# Fitting a minibinder to an oily helical face

How do you get a small protein to hold on to the side of a helix? Our target is a DUF7793 domain-containing protein from Myxococcales, and the site is mostly hydrocarbon, with a serine and a few arginines around it. Nonpolar surfaces offer little to steer a partner, so the problem is to shut out water while accommodating the polar rim. All structures and binding effects here are computed, not measured.

Here is the target: MTSEPASVPPSWSPVGATCNTQYFLVGDDILIVYPNPGSVDDGASARENVAFQMGLAQKLGRPLGFVVVVSSLTSQDAEARRVYAAGMLPERSLGAALVVQNPLSRAIASFFLGLTKPKIPTKIVSSIEEGIASFEEVARPERWS

And here is our starting minibinder, 63 residues long: SRETVEEAEEAVAADGLPMTTRRWEGDGHNEFALINEERVVFVVADSDLRVLDKQEHPRSFIQ

Backbone model:
């Protein structure tokens, strides 16, 4: 219902949406995960999002690098955090870059990374551009099938 | 003067409950979680351990 973000770059290809998130592909294998501004993330929305992200990697036949704009969420509950930690598959993921700009939000995100111990390489970055750049040196496995 | 991390720890310890402190390296900041069975207090501090920001949540926030 809101307009597109004012600065959606032409290089971002829209590839779908869930109840609370818009998705854009950059190049061959970088997925921008953009929660609707002000939205909340719970167990149900997290399951929908994991299914979308893991399903897309399977459909494309290659692991994806996820750039997740955490700053657009209002809140995320503990069930959502558990769903992402359990559901993001190493064989379908290059890793995740969590875009968090506020130092307190970064501290909270860092704490949860230590607590949940995600199965995929996960880091905190301060911008979408830094997130995209963080995958430039990550080795790409050969496509499956 | 700004509150110190030690003062923030003392405030949580004043609950009279067993307390755990966890520290994570931040980009240019010292970051802490001060935890007991009732609440968690996240703290960001400068290099002199003066509190720049903090936020309290019930313990259920981290379950």
């Amino acid at each position: 219902m809101t307009s597109e973000p004012a600065s959606v770059p032409p290089s971002w290809s829209p590839v779908g949406a869930t109840c609370n998130t818009q998705y854009f592909l950059v190049g061959d294998d970088i997925l921008i995960v953009y929660p609707n501004p002000g939205s909340v993330d719970d167990g149900a929305s997290a399951r929908e999002n994991v299914a979308f992200q893991m399903g897309l990697a399977q459909k494309l036949g290659r692991p994806l690098g996820f750039v997740v704009v955490v700053s657009s969420l209002t809140s995320q509950d503990a069930e959502a955090r558990r769903v992402y930690a359990a559901g993001m598959l190493p064989e379908r993921s290059l890793g995740a870059a969590l875009v968090v700009q506020n130092p307190l939000s970064r501290a909270i995100a860092s704490f949860f990374l230590g607590l949940t111990k995600p199965k995929i390489p996960t880091k905190i970055v301060s911008s979408i551009e830094e997130g995209i750049a963080s995958f430039e040196e990550v080795a790409r496995p050969e496509r499956w099938s | 003067s700004r509150e110190t991390v030690e003062e923030a720890e003392e405030a949580v310890a004043a609950d009279g409950l067993p307390m755990t402190t966890r520290r994570w390296e931040g980009d240019g900041h010292n970051e802490f979680a001060l935890i007991n069975e009732e609440r968690v207090v996240f703290v960001v501090a400068d290099s002199d351990l003066r509190v720049l920001d903090k936020q309290e949540h019930p313990r259920s926030f981290i379950q």

The binder lays four strands across target P103, L104, A107, I108, S110 and F111, while its tail reaches target F112, R81 and R82. Residues numbered up to 63 are always the binder's here, and higher numbers are the target's. We compare each variant with the reference, meaning the best design so far.

## W24Y+V44A

We begin in the sheet, where binder W24 rests against target S110 and F111, and V44 against P103 and L104. Introduced into the reference, W24Y+V44A produces a large loss in predicted binding. No reliable pose emerges. Both side chains shrink, so lost coverage of the helix is a plausible cause.

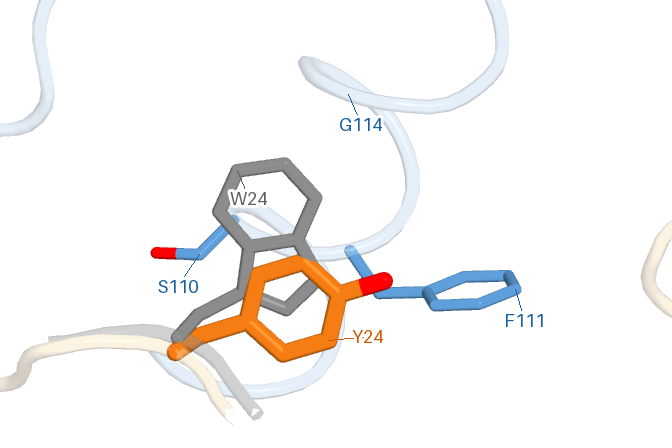
W24Y overlaid on the earlier pose, with the old side chain gray, the new one orange, and target S110, F111 and G114 blue. Dashes in these pictures mark polar contacts in a single prediction; only those that persist from model to model count as bonds in the text.

## E31R+I62T

Binder E31 sits against target A107, and I62, in the tail, against F111 and F112. The short version for E31R+I62T: much worse predicted binding. The complex cannot be placed with confidence. Threonine may be too small and polar for those phenylalanines, though the charge reversal could also be responsible.

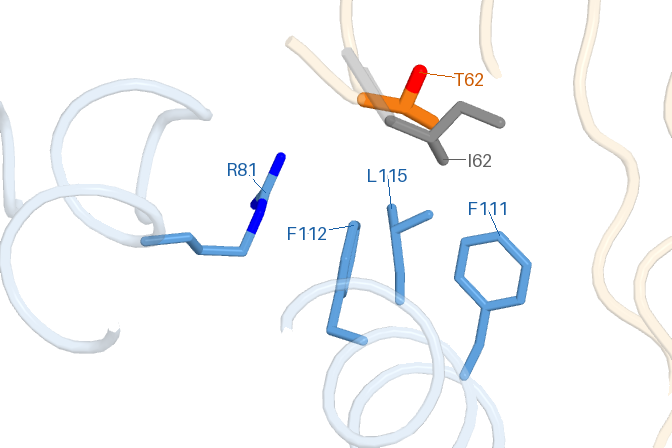
I62T overlaid on the earlier pose, beside target R81, F111, F112 and L115.

## E31L+I35P+K54A

Again E31 starts on target A107, while I35 meets F111 and K54 grazes L104. It is E31L+I35P+K54A we are evaluating, and the result is predicted to bind far more loosely than the reference.

The pose shifts. L31 reaches I108 as well as A107, and hydrogen bonds appear with target S105 and A78. A54 still grazes L104, but positions 24, 33 and 35 let go of F111. Proline lacks the backbone NH that strands use for pairing, so it may distort the sheet.

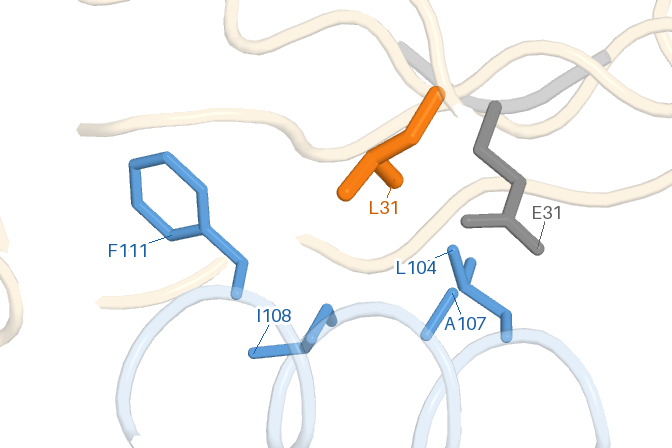
E31L near target L104, A107, I108 and F111, with the old binder overlaid on the new pose.

## F32Y+Q63M

Binder F32 has no consistent target contact, and the terminal Q63 makes a backbone hydrogen bond to target R82. The F32Y+Q63M variant is a keeper, predicted to bind better, and becomes our reference. Y32 likewise finds no lasting partner, and M63 only brushes A78 and R82, so the contacts do not explain the gain.

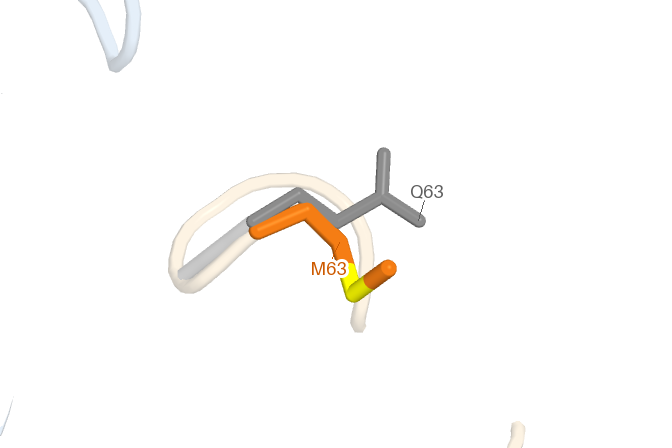
Q63M, with no target residue near enough to be drawn.

## W24N+H29V+F61V

In this reference, W24 covers target A107, S110 and F111, and H29 meets P103. F61 lies against I108 and F112, with a backbone hydrogen bond to R81. For the modelled complex, W24N+H29V+F61V is a strongly affinity-reducing change. We get no trustworthy pose. Removing three aromatic side chains probably gives up too much buried surface.

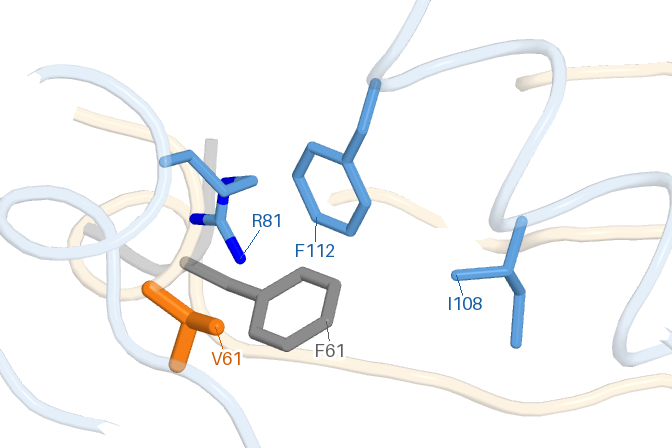
F61V beside target R81, I108 and F112.

## F61K+I62Y

Now take the tail alone, where F61 and I62 together cover target I108, F111 and F112. Against the target, F61K+I62Y is predicted to perform far worse than the reference. Its placement is uncertain. Lysine would bring a charge onto a nonpolar patch, and tyrosine may fit poorly where isoleucine sits.

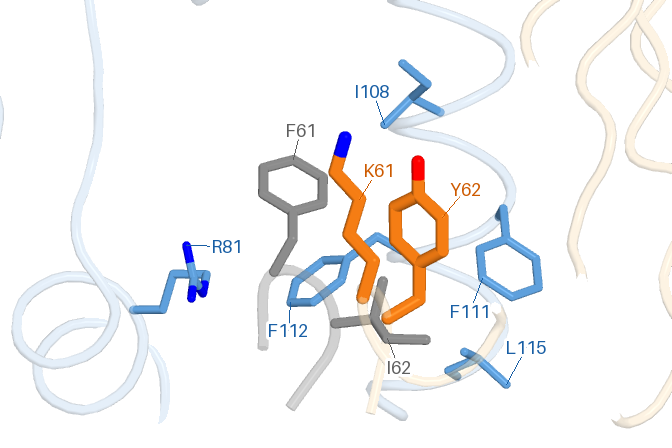
F61K and I62Y with target R81, I108, F111, F112 and L115.

## W24M+Q55F

Back in the sheet, W24 spans target A107, S110 and F111, and Q55, on the fourth strand, touches L104. Introduced into the reference, W24M+Q55F produces a steep loss in computed binding.

Yet M24 keeps the same partners, and F55 adds I108, so the contacts offer no explanation. Perhaps a flexible methionine cannot replace a broad, rigid ring, but we cannot separate the two mutations.

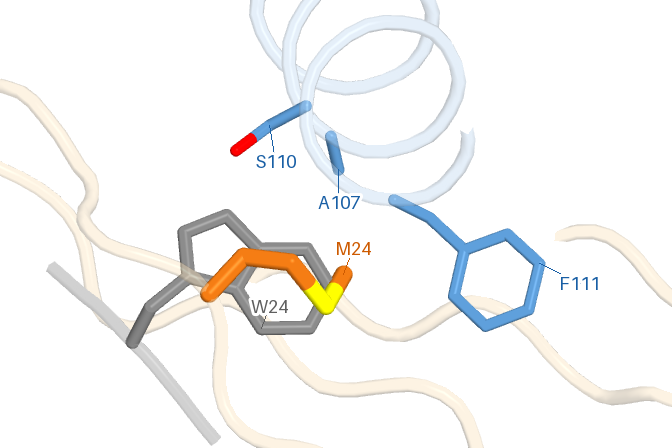
W24M against target A107, S110 and F111.

## H29L+Q55P

Binder H29 and Q55 touch neighbouring target residues, P103 and L104 respectively. The short version for H29L+Q55P: binding is expected to be far worse. No dependable arrangement is found. Proline in a strand is again a suspect, although the histidine replacement may contribute.

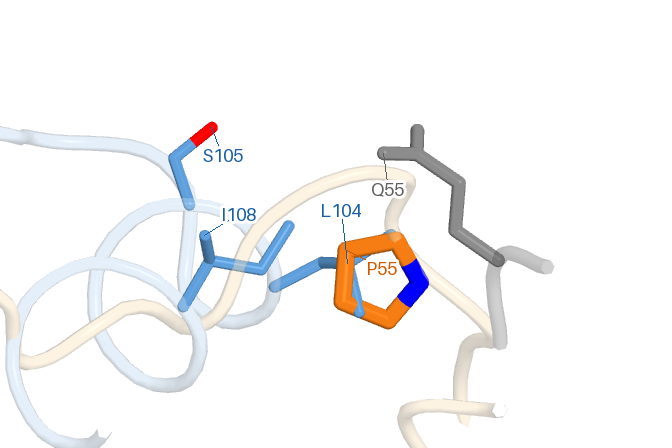
Q55P overlaid on the earlier pose, near target L104, S105 and I108.

## D27E+F42N

D27, in a binder loop, forms a salt bridge with target R106, while F42, on the third strand, presses against I108 and F111. It is D27E+F42N under evaluation, and we get a much looser predicted binder, with no convincing pose. Glutamate preserves the charge, so I suspect the polar asparagine facing the oily centre of the site.

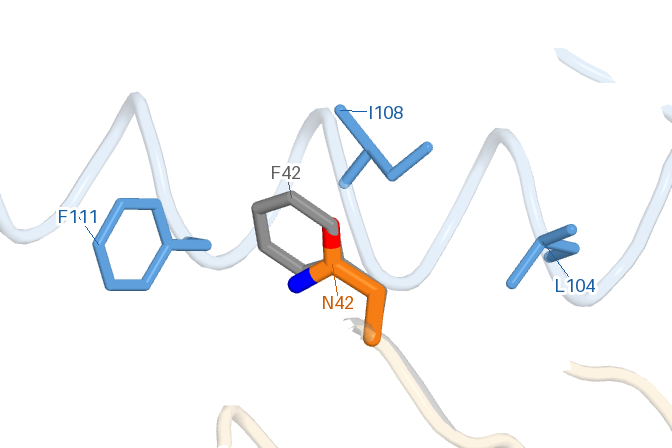
F42N overlaid on the earlier pose, with target L104, I108 and F111.

## I62V+M63Q

I62 contacts target F111 and F112, and M63 skims A78 and R82. The I62V+M63Q variant is one to drop, with far worse predicted binding.

Both positions keep their partners, though W24 loses A107. Valine is one carbon smaller and may fill the space less well, but this variant also undoes a mutation from our earlier gain. The contacts hardly account for so large a loss.

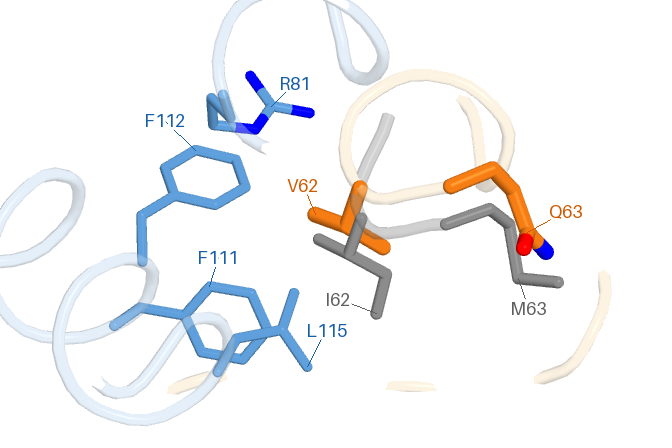
I62V and M63Q with target R81, F111, F112 and L115.

## G26L+D53Y

G26, on the first strand, has no lasting contact, and D53, on the fourth, lies against target L104. For the modelled complex, G26L+D53Y is an affinity-enhancing change, and we carry both mutations forward.

L26 now leans on R106, Y53 covers P103 and L104, and W24 gains a hydrogen bond to S110. In exchange, H29 and V44 ease off P103, and D27 packs less against R106. The likely benefit is better nonpolar coverage: a ring replaces a carboxylate beside leucine, and even arginine has a hydrocarbon stem to rest against.

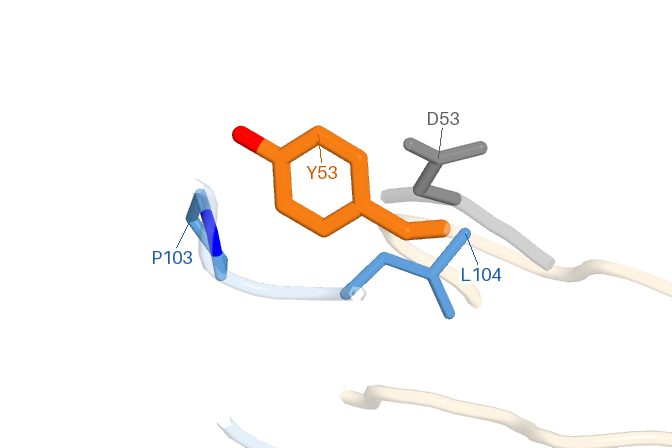
D53Y beside target P103 and L104.

## E31N+V40I+I62L

E31 touches target A107, V40 has no regular partner, and I62 meets F111 and F112. Against the target, E31N+V40I+I62L is predicted to perform better than the reference, and takes its place.

N31 stays on A107, I40 reaches F111, and L62 holds F111 while trading F112 for L115. W24 gives up its packing against S110. Closer enclosure of F111 could explain the gain, as could removing a charge beside A107.

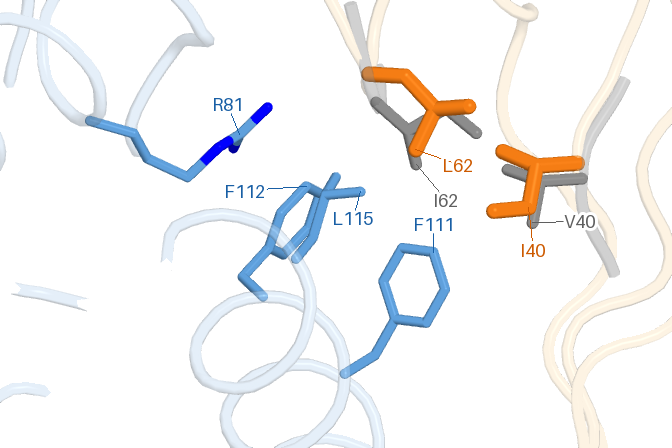
I62L and V40I with target R81, F111, F112 and L115.

## F42L+L62W

F42 lies on target I108 and F111, and L62 on F111 and L115. Introduced into the reference, F42L+L62W produces a large loss in expected binding.

L42 keeps its partners, and W62 spreads across I108, F111, F112 and L115. But look at the neighbours: F61 loses I108 and F112, and N31 loses A107. Tryptophan seems to gain its surface by displacing F61, and the smaller residue at 42 may add to the cost.

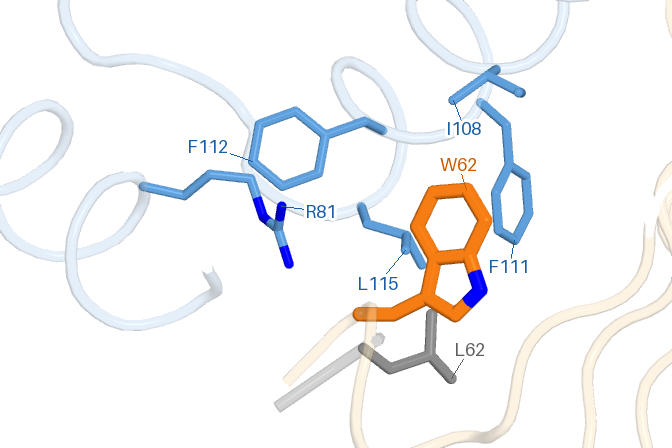
L62W among target R81, I108, F111, F112 and L115.

## F42M+Y53R

F42 again starts on target I108 and F111, with Y53 over P103 and L104. The short version for F42M+Y53R: much weaker binding in the prediction. M42 retains both partners, whereas R53 keeps only L104. Flexible chains may cover this surface less well than rings, and arginine puts charge back beside leucine.

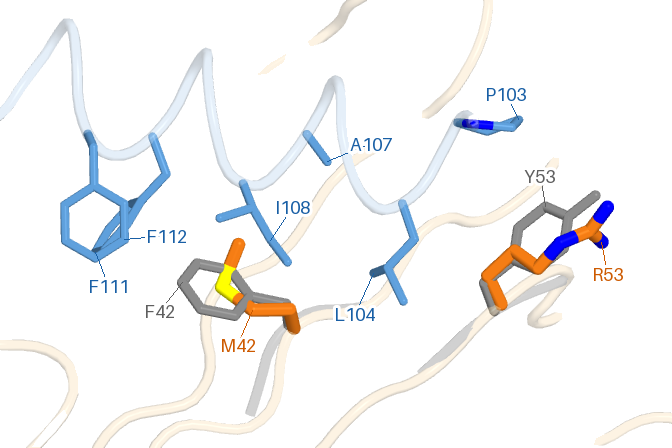
F42M and Y53R with target P103, L104, A107, I108, F111 and F112.

## H29D+L62Q

By now H29 only brushes target P103, while L62 rests on F111 and L115. It is H29D+L62Q we are judging, and the computed binding is far looser than the reference's.

D29 grazes P103 and R106, Q62 packs only against F112, and the tail loses its backbone hydrogen bonds to R81 and R82. A polar residue at 62 may unsettle the tail.

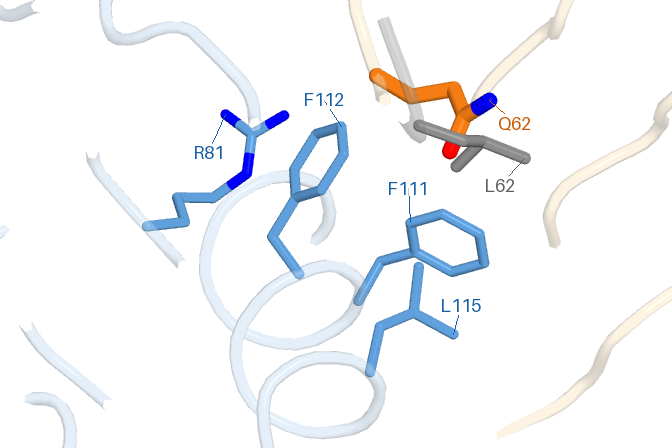
L62Q near target R81, F111, F112 and L115.

## L62Q+M63V

L62 starts from the same contacts, and M63 in this reference makes a backbone hydrogen bond to target R82. The L62Q+M63V variant is a drop: it is predicted to bind worse, though by less than the previous variant.

Here Q62 touches F111, F112 and L115, while V63 loses the hydrogen bond and just skims A78 and R82. So glutamine's placement depends on its company. The cost of burying an amide would fit both losses.

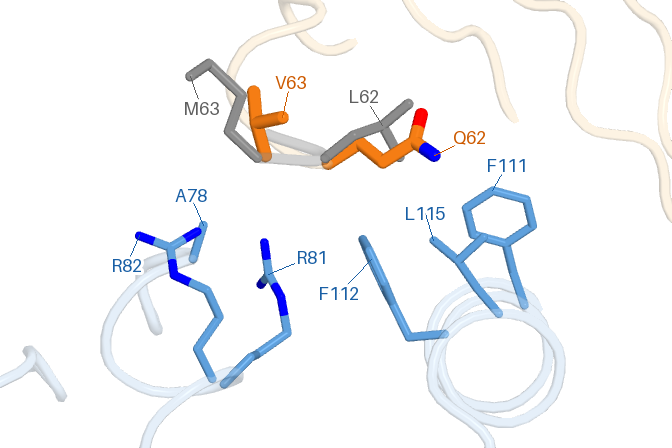
L62Q and M63V with target A78, R81, R82, F111, F112 and L115.

## A33I+F42M+L62M

Binder A33, F42 and L62 all converge on target F111. For the modelled complex, A33I+F42M+L62M is a sharply affinity-reducing change. I33 and M62 touch F111, but M42 and I40 lose it, and position 62 loses L115. Extra bulk at 33 may crowd its neighbours, or the methionines may fit less snugly.

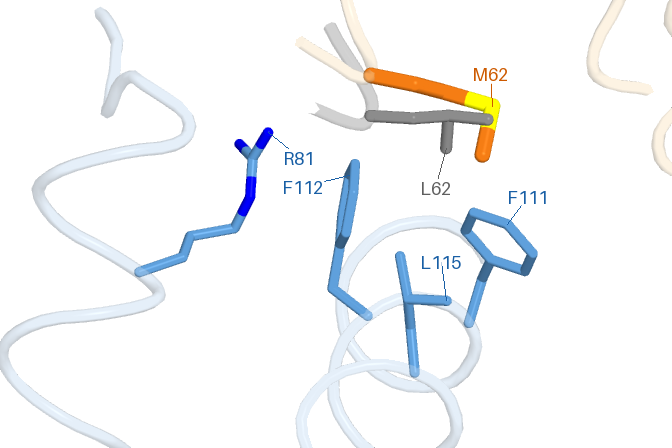
L62M beside target R81, F111, F112 and L115.

## L62I+M63Q

L62 sits on target F111 and L115, with M63 hydrogen-bonded to R82. Against the target, L62I+M63Q is predicted to perform about on par with the reference, which we keep. I62 trades L115 for F112, and Q63 preserves the backbone hydrogen bond. Either leucine or isoleucine appears able to fill this space.

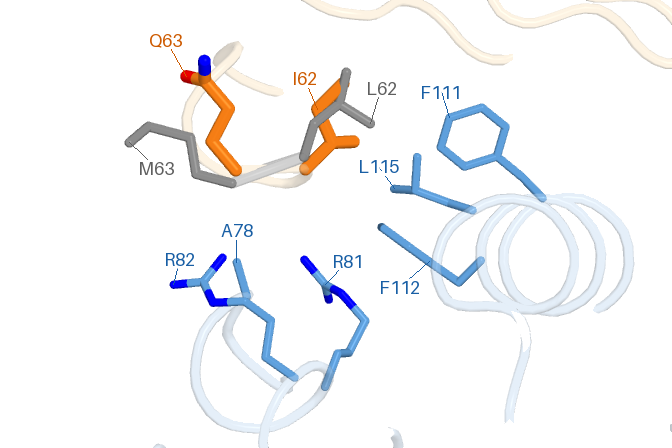
L62I and M63Q with target A78, R81, R82, F111, F112 and L115.

## What this target wants

Our best design carries G26L+E31N+F32Y+V40I+D53Y+I62L+Q63M. It is predicted to bind far better than the start, and its interface is modelled with confidence.

Here is its sequence: SRETVEEAEEAVAADGLPMTTRRWELDGHNNYALINEERIVFVVADSDLRVLYKQEHPRSFLM

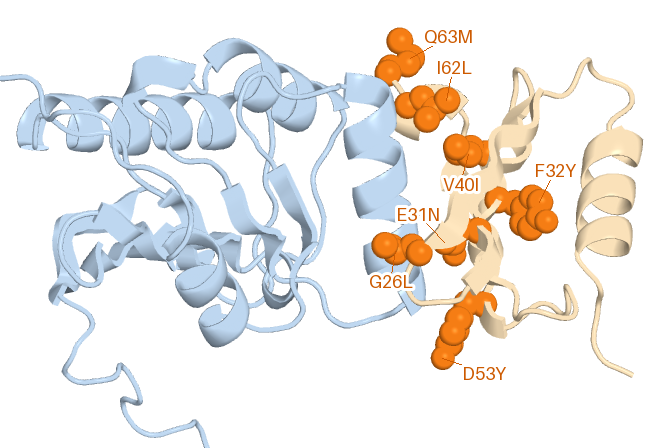
The final complex, with the target pale blue, the binder pale orange, and side chains that differ from the start as orange spheres.

Every variant combines mutations, so advice about single positions remains an inference. The predictions favor a fitted nonpolar enclosure of target F111, made by binder W24, A33, I40, F42 and L62, with R22 alongside. They favor keeping the aromatic rings at 24, 42 and 61, the last covering target I108 and F112. At 62, they favor leucine or isoleucine, since every variant with a smaller, aromatic, polar or more flexible residue there fares worse.

Around the rim, the favored design has tyrosine at 53 over target P103 and L104, a neutral asparagine at 31, and L26 with the acidic D27 at target R106. W24 hydrogen-bonds to target S110, and the tail makes backbone hydrogen bonds to R81 and R82, with methionine or glutamine able to serve at 63.

The predictions argue against proline in the strands, polar groups on the oily centre, and bulk that displaces a neighbour. They favor added hydrophobic contact where it leaves the packing around target F111 intact.